# Reviewing mutations in a minibinder against a C39 peptidase domain protein

The target was a cysteine peptidase family C39 domain-containing protein from Thermaceae; the sequence used may represent one domain of it.

Target sequence: MKAYRVDLEGLADYFRRGGLPVIGHVTKPQLHFLVIAGIVDPPGDGPAQVLLADPSWGRRIVPIEALVTEKGFSGVILLALPRSAAQMGRVRANQEAELSWALSRLRRLEALGGRWP

Starting binder, 77 residues: QLYLSPESVRDFLRAAVLLLFPDGADEDDFVFVANASPKLAKKARKFLRKAKALLENDDSDEELVRKFRKYRRLFSQ

Predicted starting complex, target first:
Amino acid sequence: MKAYRVDLEGLADYFRRGGLPVIGHVTKPQLHFLVIAGIVDPPGDGPAQVLLADPSWGRRIVPIEALVTEKGFSGVILLALPRSAAQMGRVRANQEAELSWALSRLRRLEALGGRWP
Amino acid sequence: QLYLSPESVRDFLRAAVLLLFPDGADEDDFVFVANASPKLAKKARKFLRKAKALLENDDSDEELVRKFRKYRRLFSQ
């Protein structure tokens, strides 16, 4: 079987089509897994952001390009697909809450003129 | 070189558990798909099960980080 990897454009498309959170494989500073919770578009014309939970850096909101440039994203992801509509609804509610939190932080950053506390 | 803070490890474990196994769910409630291989999907399922166990344990911060490094190394090969 030949494995296929996803690039950043594919990952962004996945999330913009309503994709669930994934675990991503990254290579920097060394091989590890992190959670990619979703994508958010900040106010204005800034680059799309992704919400990460990284065991090395905690919860981070970074430009999607940073997955490659800073984390060395390999293109390997893991999906955990709920078997039932009830579990799907719970996963989406949790994702929605996390992304709402991320948007709140990005709006706060903009209101502070780009200075983050 | 790279420091693994206990807080960041717990945030990752919480995010992995809460986003993937909400409210009492377990791995049997899910289908695991990896874009690379079925072997990687199996390894990642094992990792998530261990992540749930780590989050539920009363380990000290040092013990948590030590166990997490061990588990991560096992799944990076």

The site combined a target strand, Val76 to Pro82, with a hydrophobic face around Ile23, Phe33 and Pro55, flanked by Arg59 and a helix carrying Glu98. The binder paired its own strand with the target's and laid its helices against the face.

Nothing was tested at the bench: all structures and effects on binding were computed predictions. Each mutant was built from and compared with the reference, the best design up to that point. Mutations always refer to the binder.

## Ser8Thr

Predicted binding became much stronger with this added methyl group in the first helix. Ser8 had touched target Pro55 and Trp57 and hydrogen-bonded to the Gly58 backbone, whereas Thr8 had no stable partner. Elsewhere, binder Leu19, Leu20 and Leu40 reached target Glu98, Pro21 and His25, respectively. The binder may have settled differently, since the local contacts did not explain the gain. This mutant became the reference.

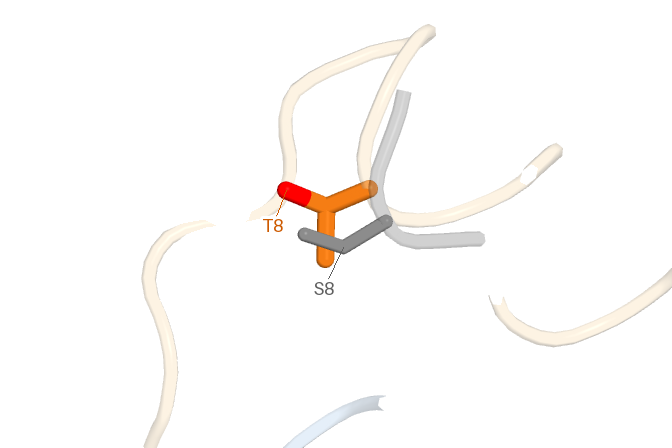
Ser8Thr, with the old binder overlaid on the new pose, the old side chain gray and the new orange; target residues, otherwise blue, are too distant to appear. The close-ups each come from a single predicted structure, whose polar contacts are dashed; some don't hold up in repeat predictions, and the text doesn't count them.

## Ala34Asp/Phe47Leu

This pair made the modelled interaction much weaker. In the second helix, Phe47 had spanned target Ile23, Phe33 and Pro55, but the smaller leucine reached only Phe33. Binder Asp34 stayed against target Leu78, placing a charge beside a hydrophobic side chain. Either change could have been costly.

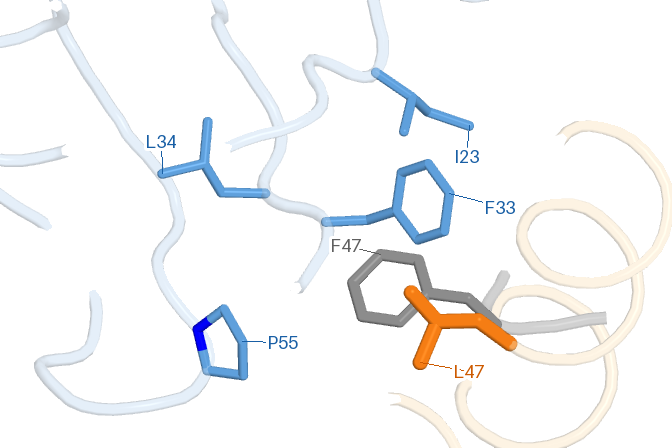
Phe47Leu beside target Ile23, Phe33, Leu34 and Pro55.

## Pro38Gly/Arg45Lys

The predicted effect of these second-helix mutations was negative. Position 38 had no lasting contact before or after, and Lys45 lost the arginine's faint touch on target Leu78. Replacing rigid proline with flexible glycine may have loosened the start of the helix.

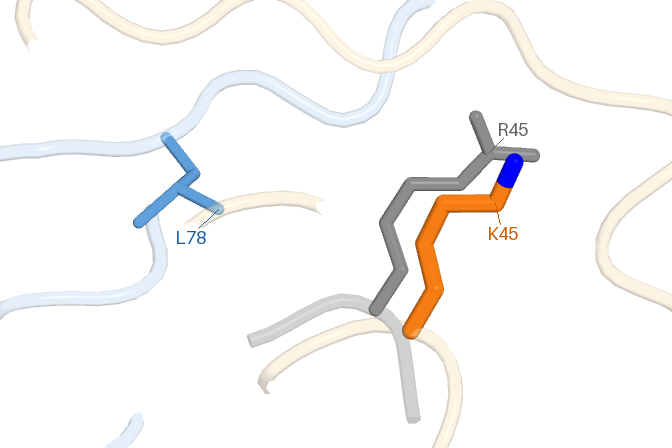
Arg45Lys near target Leu78.

## Thr8Pro

Proline in the first helix greatly weakened predicted binding. Unlike the threonine, it rested on target Ser56 and Trp57, but binder Asp11 lost its salt bridge to target Arg59, and binder Leu19 left target Glu98. Proline's constrained backbone may have shifted the helix.

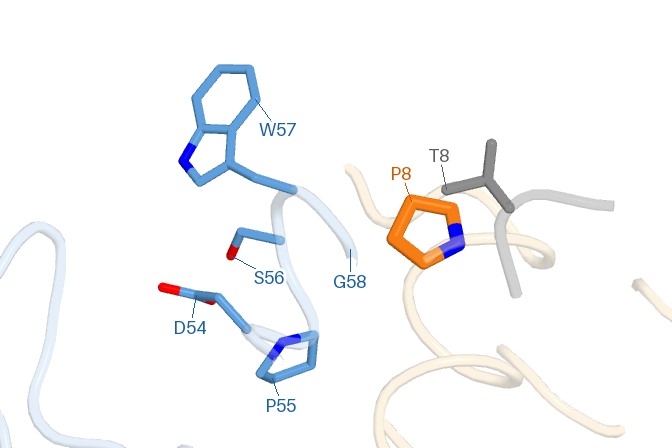
Thr8Pro alongside target Asp54 through Gly58.

## Asn35Asp/Leu40Phe/Phe47Tyr/Arg72Met

Predicted binding was far weaker, and the mutant could not be placed reliably, so its contacts were unknown. Binder Asn35 had hydrogen-bonded to the backbones of target Tyr4, Gly75 and Ile77, and aspartate lacks its donor amide. That was one plausible cause, although the other mutations also altered residues that had covered target His25, Phe33 and Pro55.

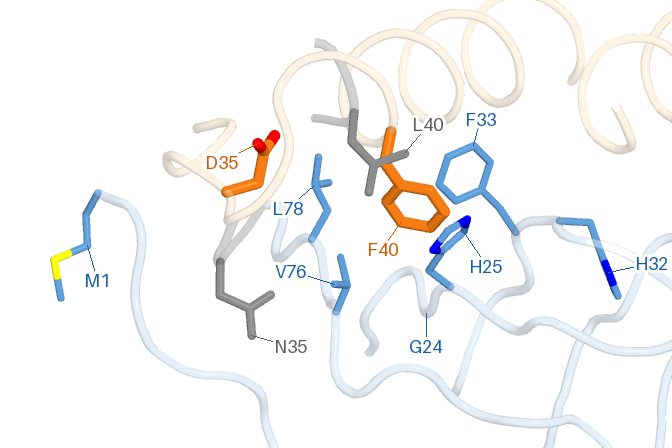
Asn35Asp and Leu40Phe overlaid on the earlier pose, near target His25, Phe33, Val76 and Leu78.

## Ala15Tyr/Asp26Glu/Val31Glu/Ala44Val

Together these had a strongly negative predicted effect. Tyr15 reached target Ala53, Arg59 and Glu98, where alanine had only grazed the first two, but binder Asp11 lost its salt bridge. Glu31 gave up valine's packing against target Arg83. Binder Val44 kept the same partners, and loop position 26 stayed off the interface. No single mutation could be blamed.

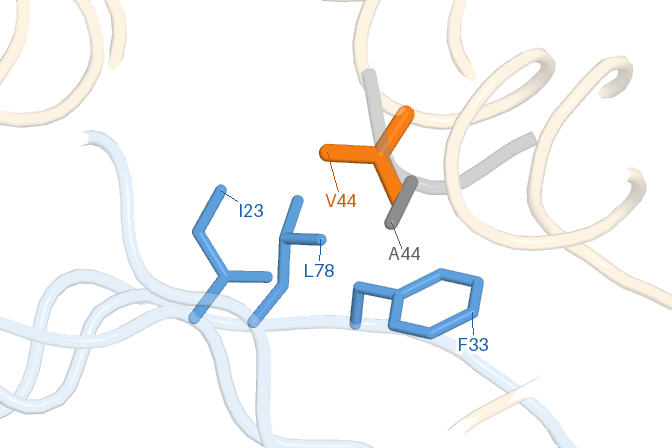
Ala44Val facing target Ile23, Phe33 and Leu78.

## Asp11Tyr/Gly24Leu/Pro38Glu/Leu40Tyr

The modelled interaction weakened sharply. Tyr11 gained packing and a hydrogen bond to target Glu98 but could not form aspartate's salt bridge with target Arg59. Tyr40 only skimmed target His25 and Phe33, where leucine had been seated. Binder positions 24 and 38 hardly engaged the target, making the lost charge pair and looser packing the likelier causes.

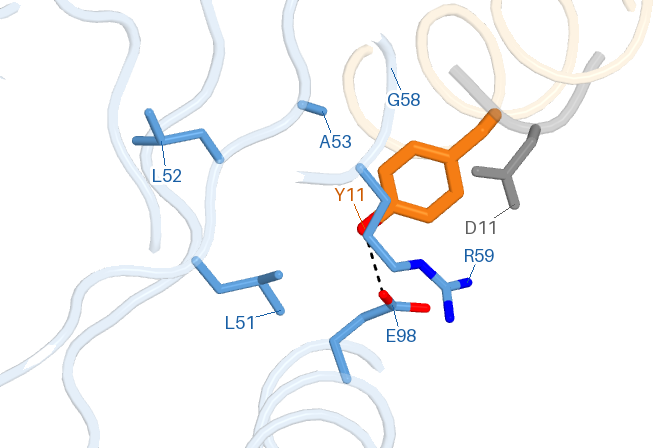
Asp11Tyr among target Ala53, Gly58, Arg59 and Glu98.

## Leu18Gly/Ala41Val

Predicted binding was stronger with this pair, and both mutations were carried forward. Position 18 bonded to target Asn94 through its backbone, which glycine preserved. In the second helix, Val41 settled against target Leu78, which alanine had scarcely reached. Filling that hydrophobic gap may have helped, though neither mutation was tried alone.

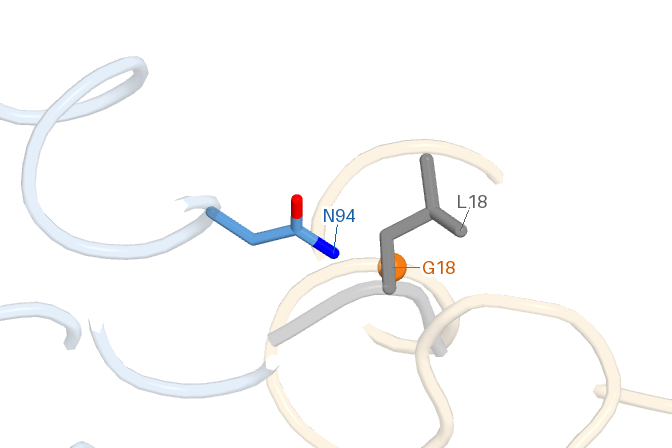
Leu18Gly next to target Asn94.

## Phe12Ser/Ala44Phe

Much weaker predicted binding followed. Phe12 had lain across target Ala53, Asp54 and Pro55; serine kept only Pro55 and added a hydrogen bond to the Gly58 backbone. Phe44 spread beyond target Phe33 to Ile23, His25 and the pairing strand. Its ring may have crowded the interface, or simply failed to compensate for the one removed.

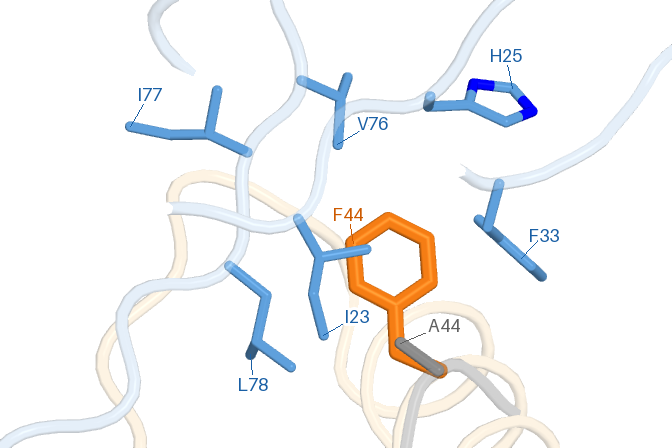
Ala44Phe amid target Ile23, His25, Phe33 and Val76 through Leu78.

## Val31Glu

On its own, this strand mutation weakened the modelled interaction. The backbone hydrogen bond to target Leu81 survived, but packing against Arg83 disappeared and no salt bridge replaced it. Valine, which favors strands, probably suited this position better than a nominally complementary charge.

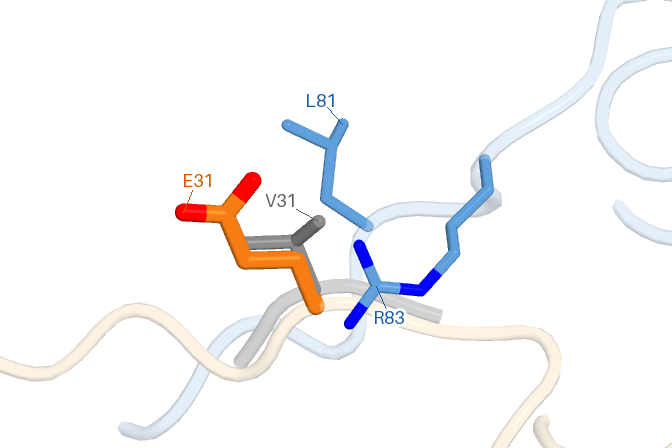
Val31Glu beside target Leu81 and Arg83.

## Ala15Ser/Val31Glu/Leu40Gln/Arg72Ala

The predicted effect was large and negative. Ser15 gained a hydrogen bond to target Glu98, but Glu31 again lost target Arg83, Gln40 lost target His25, and Ala72 gave up arginine's hold on target Pro55 and Ser56. The drop exceeded that for Val31Glu alone, suggesting that the other mutations collectively added harm.

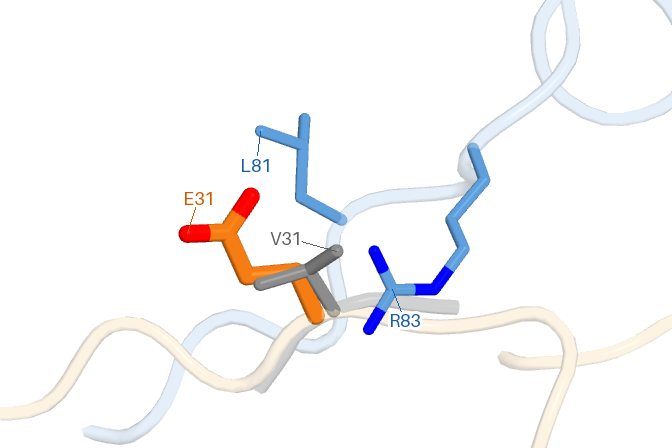
Val31Glu in the combined mutant, with target Leu81 and Arg83.

## Ala16Ile/Phe30Lys/Ala34Trp/Arg72Glu

These mutations left predicted binding far weaker, with no trustworthy bound arrangement to inspect. Binder Phe30 had occupied a nonpolar patch of target Ala80, Leu81, Pro82 and Val91, probably a poor home for lysine. Added bulk at binder positions 16 and 34, or charge reversal at 72, could also have contributed.

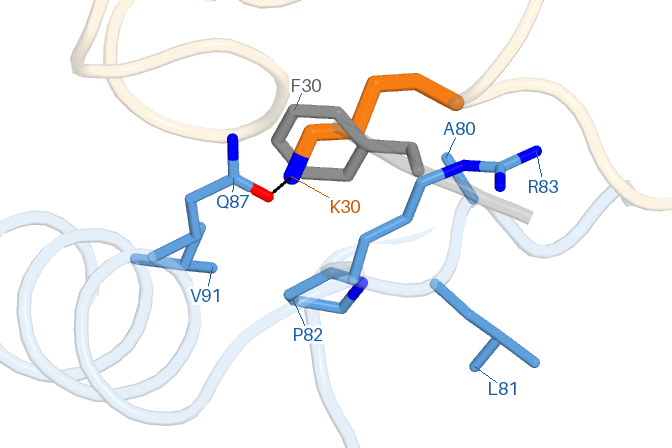
Phe30Lys with target Ala80 through Arg83, Gln87 and Val91.

## Leu4Gly/Ala15Gly/Leu19Ile/Asn35Leu

The modelled interaction got much weaker. Leu35 lost all of asparagine's hydrogen bonds to the target backbone. Ile19 retained target Pro21 and Glu98 but lost Val35, Ala37 and Gln95, while both glycines made only marginal contact. Polar anchoring and hydrophobic fit suffered together, so their contributions could not be separated.

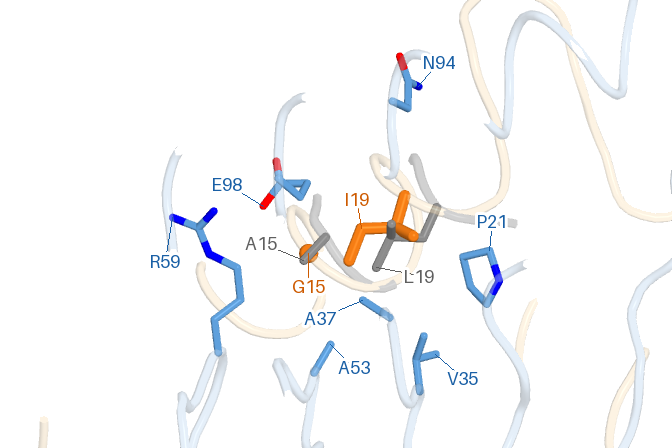
Leu19Ile and Ala15Gly near target Pro21, Val35, Ala37, Arg59 and Glu98.

## Ala15Tyr/Ala16Gly/Ala34Ser/Lys43Arg

The predicted effect was positive, and this mutant became the reference. Tyr15 extended alanine's contact with target Arg59 to include Glu98. Ser34 stayed against target Leu78 and added a hydrogen bond to the Ile77 backbone. Gly16 remained peripheral, and Arg43 lost lysine's contact with target Phe33. Unlike the earlier mutant containing Ala15Tyr, this one preserved binder Asp11's salt bridge, which may partly explain the difference.

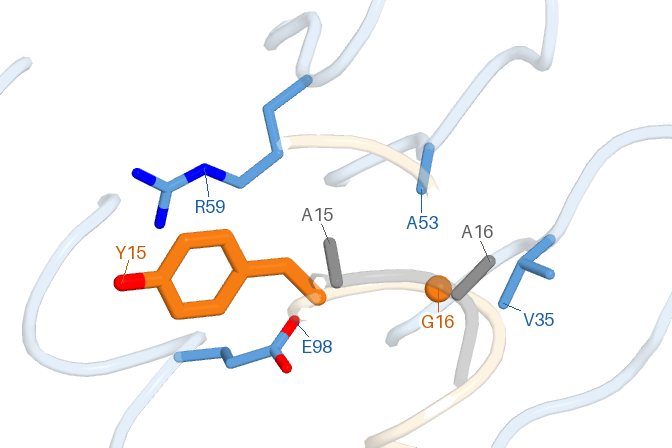
Ala15Tyr and Ala16Gly facing target Val35, Ala53, Arg59 and Glu98.

## Thr8Pro in the updated reference

Predicted binding was weaker in this background too. Threonine had by now been touching target Trp57, and proline added Ser56. However, the salt bridge from binder Asp11 to target Arg59 broke again, supporting the idea that proline disturbed the first helix.

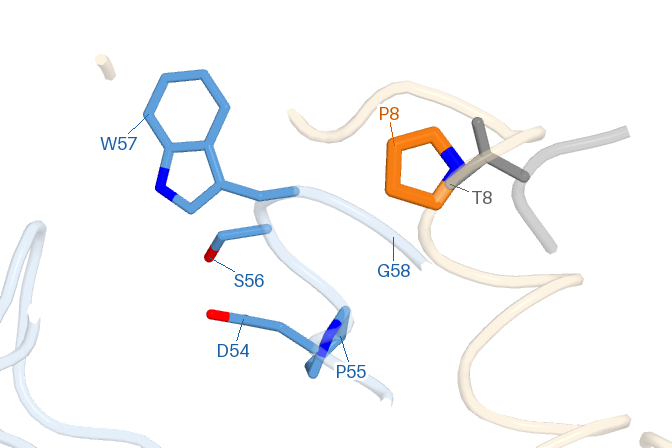
Thr8Pro near target Pro55, Ser56 and Trp57.

## Leu4Tyr

A tyrosine in the binder's opening loop weakened the modelled interaction. It touched target Pro55 as well as leucine's partner, Ser56. Meanwhile, binder Asp11 lost its salt bridge and binder Tyr15 left target Glu98, so the local gain apparently came at the expense of more useful contacts.

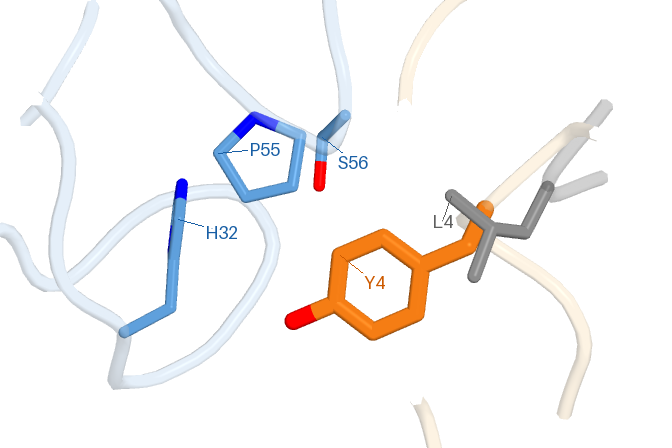
Leu4Tyr with target His32, Pro55 and Ser56, the old binder overlaid on the new pose.

## Gln1Glu/Leu4Lys/Asp11Pro/Leu48Pro

This combination greatly weakened predicted binding. Binder positions 1, 4 and 48 let go of target Trp57, Ser56 and Ile23, respectively. Pro11 touched target Gly58 but lost aspartate's bonds to Arg59. Both prolines fell in helices, which they may have distorted.

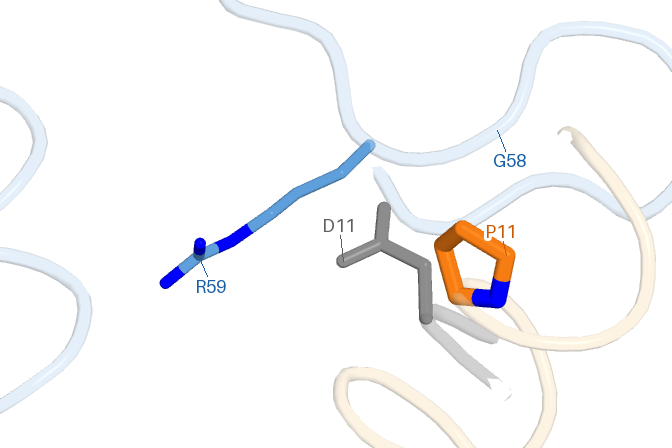
Asp11Pro beside target Gly58 and Arg59.

## Tyr3Thr/Lys46Glu

Predicted binding was essentially unchanged, and the reference was kept. Neither position engaged the target consistently before or after. Binder Gln1 lost its contact with target Trp57, which therefore seemed dispensable.

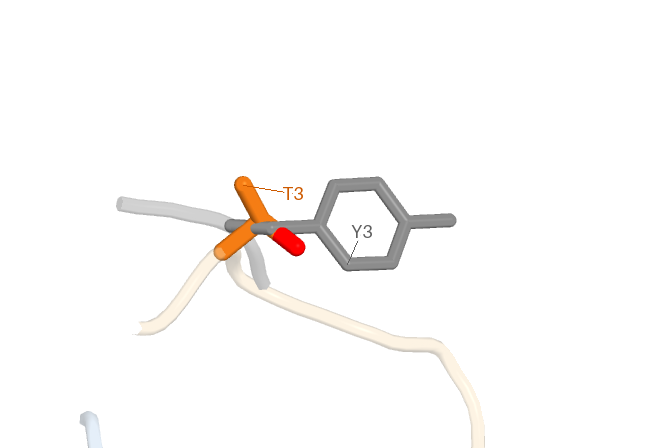
Tyr3Thr, with no target residue near enough to show.

## The final design and what the target favors

The best design carried Ser8Thr/Ala15Tyr/Ala16Gly/Leu18Gly/Ala34Ser/Ala41Val/Lys43Arg. Its predicted binding was much stronger than the starting binder's, and its interface was modelled with confidence.

Final binder: QLYLSPETVRDFLRYGVGLLFPDGADEDDFVFVSNASPKLVKRARKFLRKAKALLENDDSDEELVRKFRKYRRLFSQ

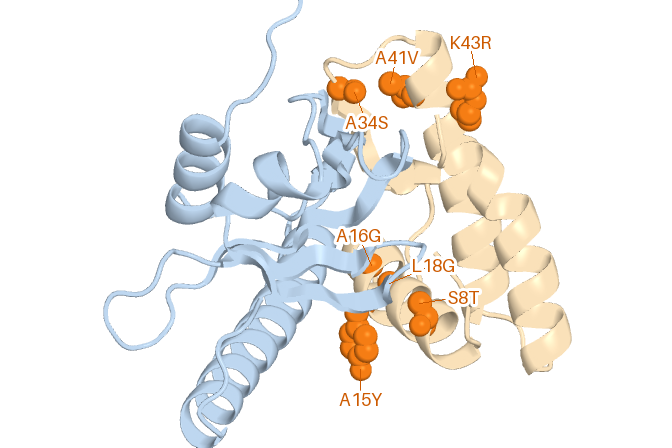
The final complex, with the target pale blue, the binder pale orange and side chains that differ from the start as orange spheres.

The predictions favored a binder strand paired with target Leu79 and Leu81, with an aromatic residue at binder position 30, valine at 31, a small residue at 34, and asparagine's amide at 35 bonding to the target backbone. In the first helix they favored threonine at 8, an acid at 11 facing target Arg59, and hydrophobic Phe12 and Leu19. Tyrosine at 15 appeared useful when the salt bridge survived. The later helices supplied nonpolar side chains at 40, 41, 47 and 48, and Arg72 against target Pro55 and Ser56. Of these preferences, only those at 8 and 31 rested on single mutations.

The predictions argued against introducing helical prolines, putting charges on the binder strand's packing positions, and gaining new contacts at the cost of the salt bridge to target Arg59.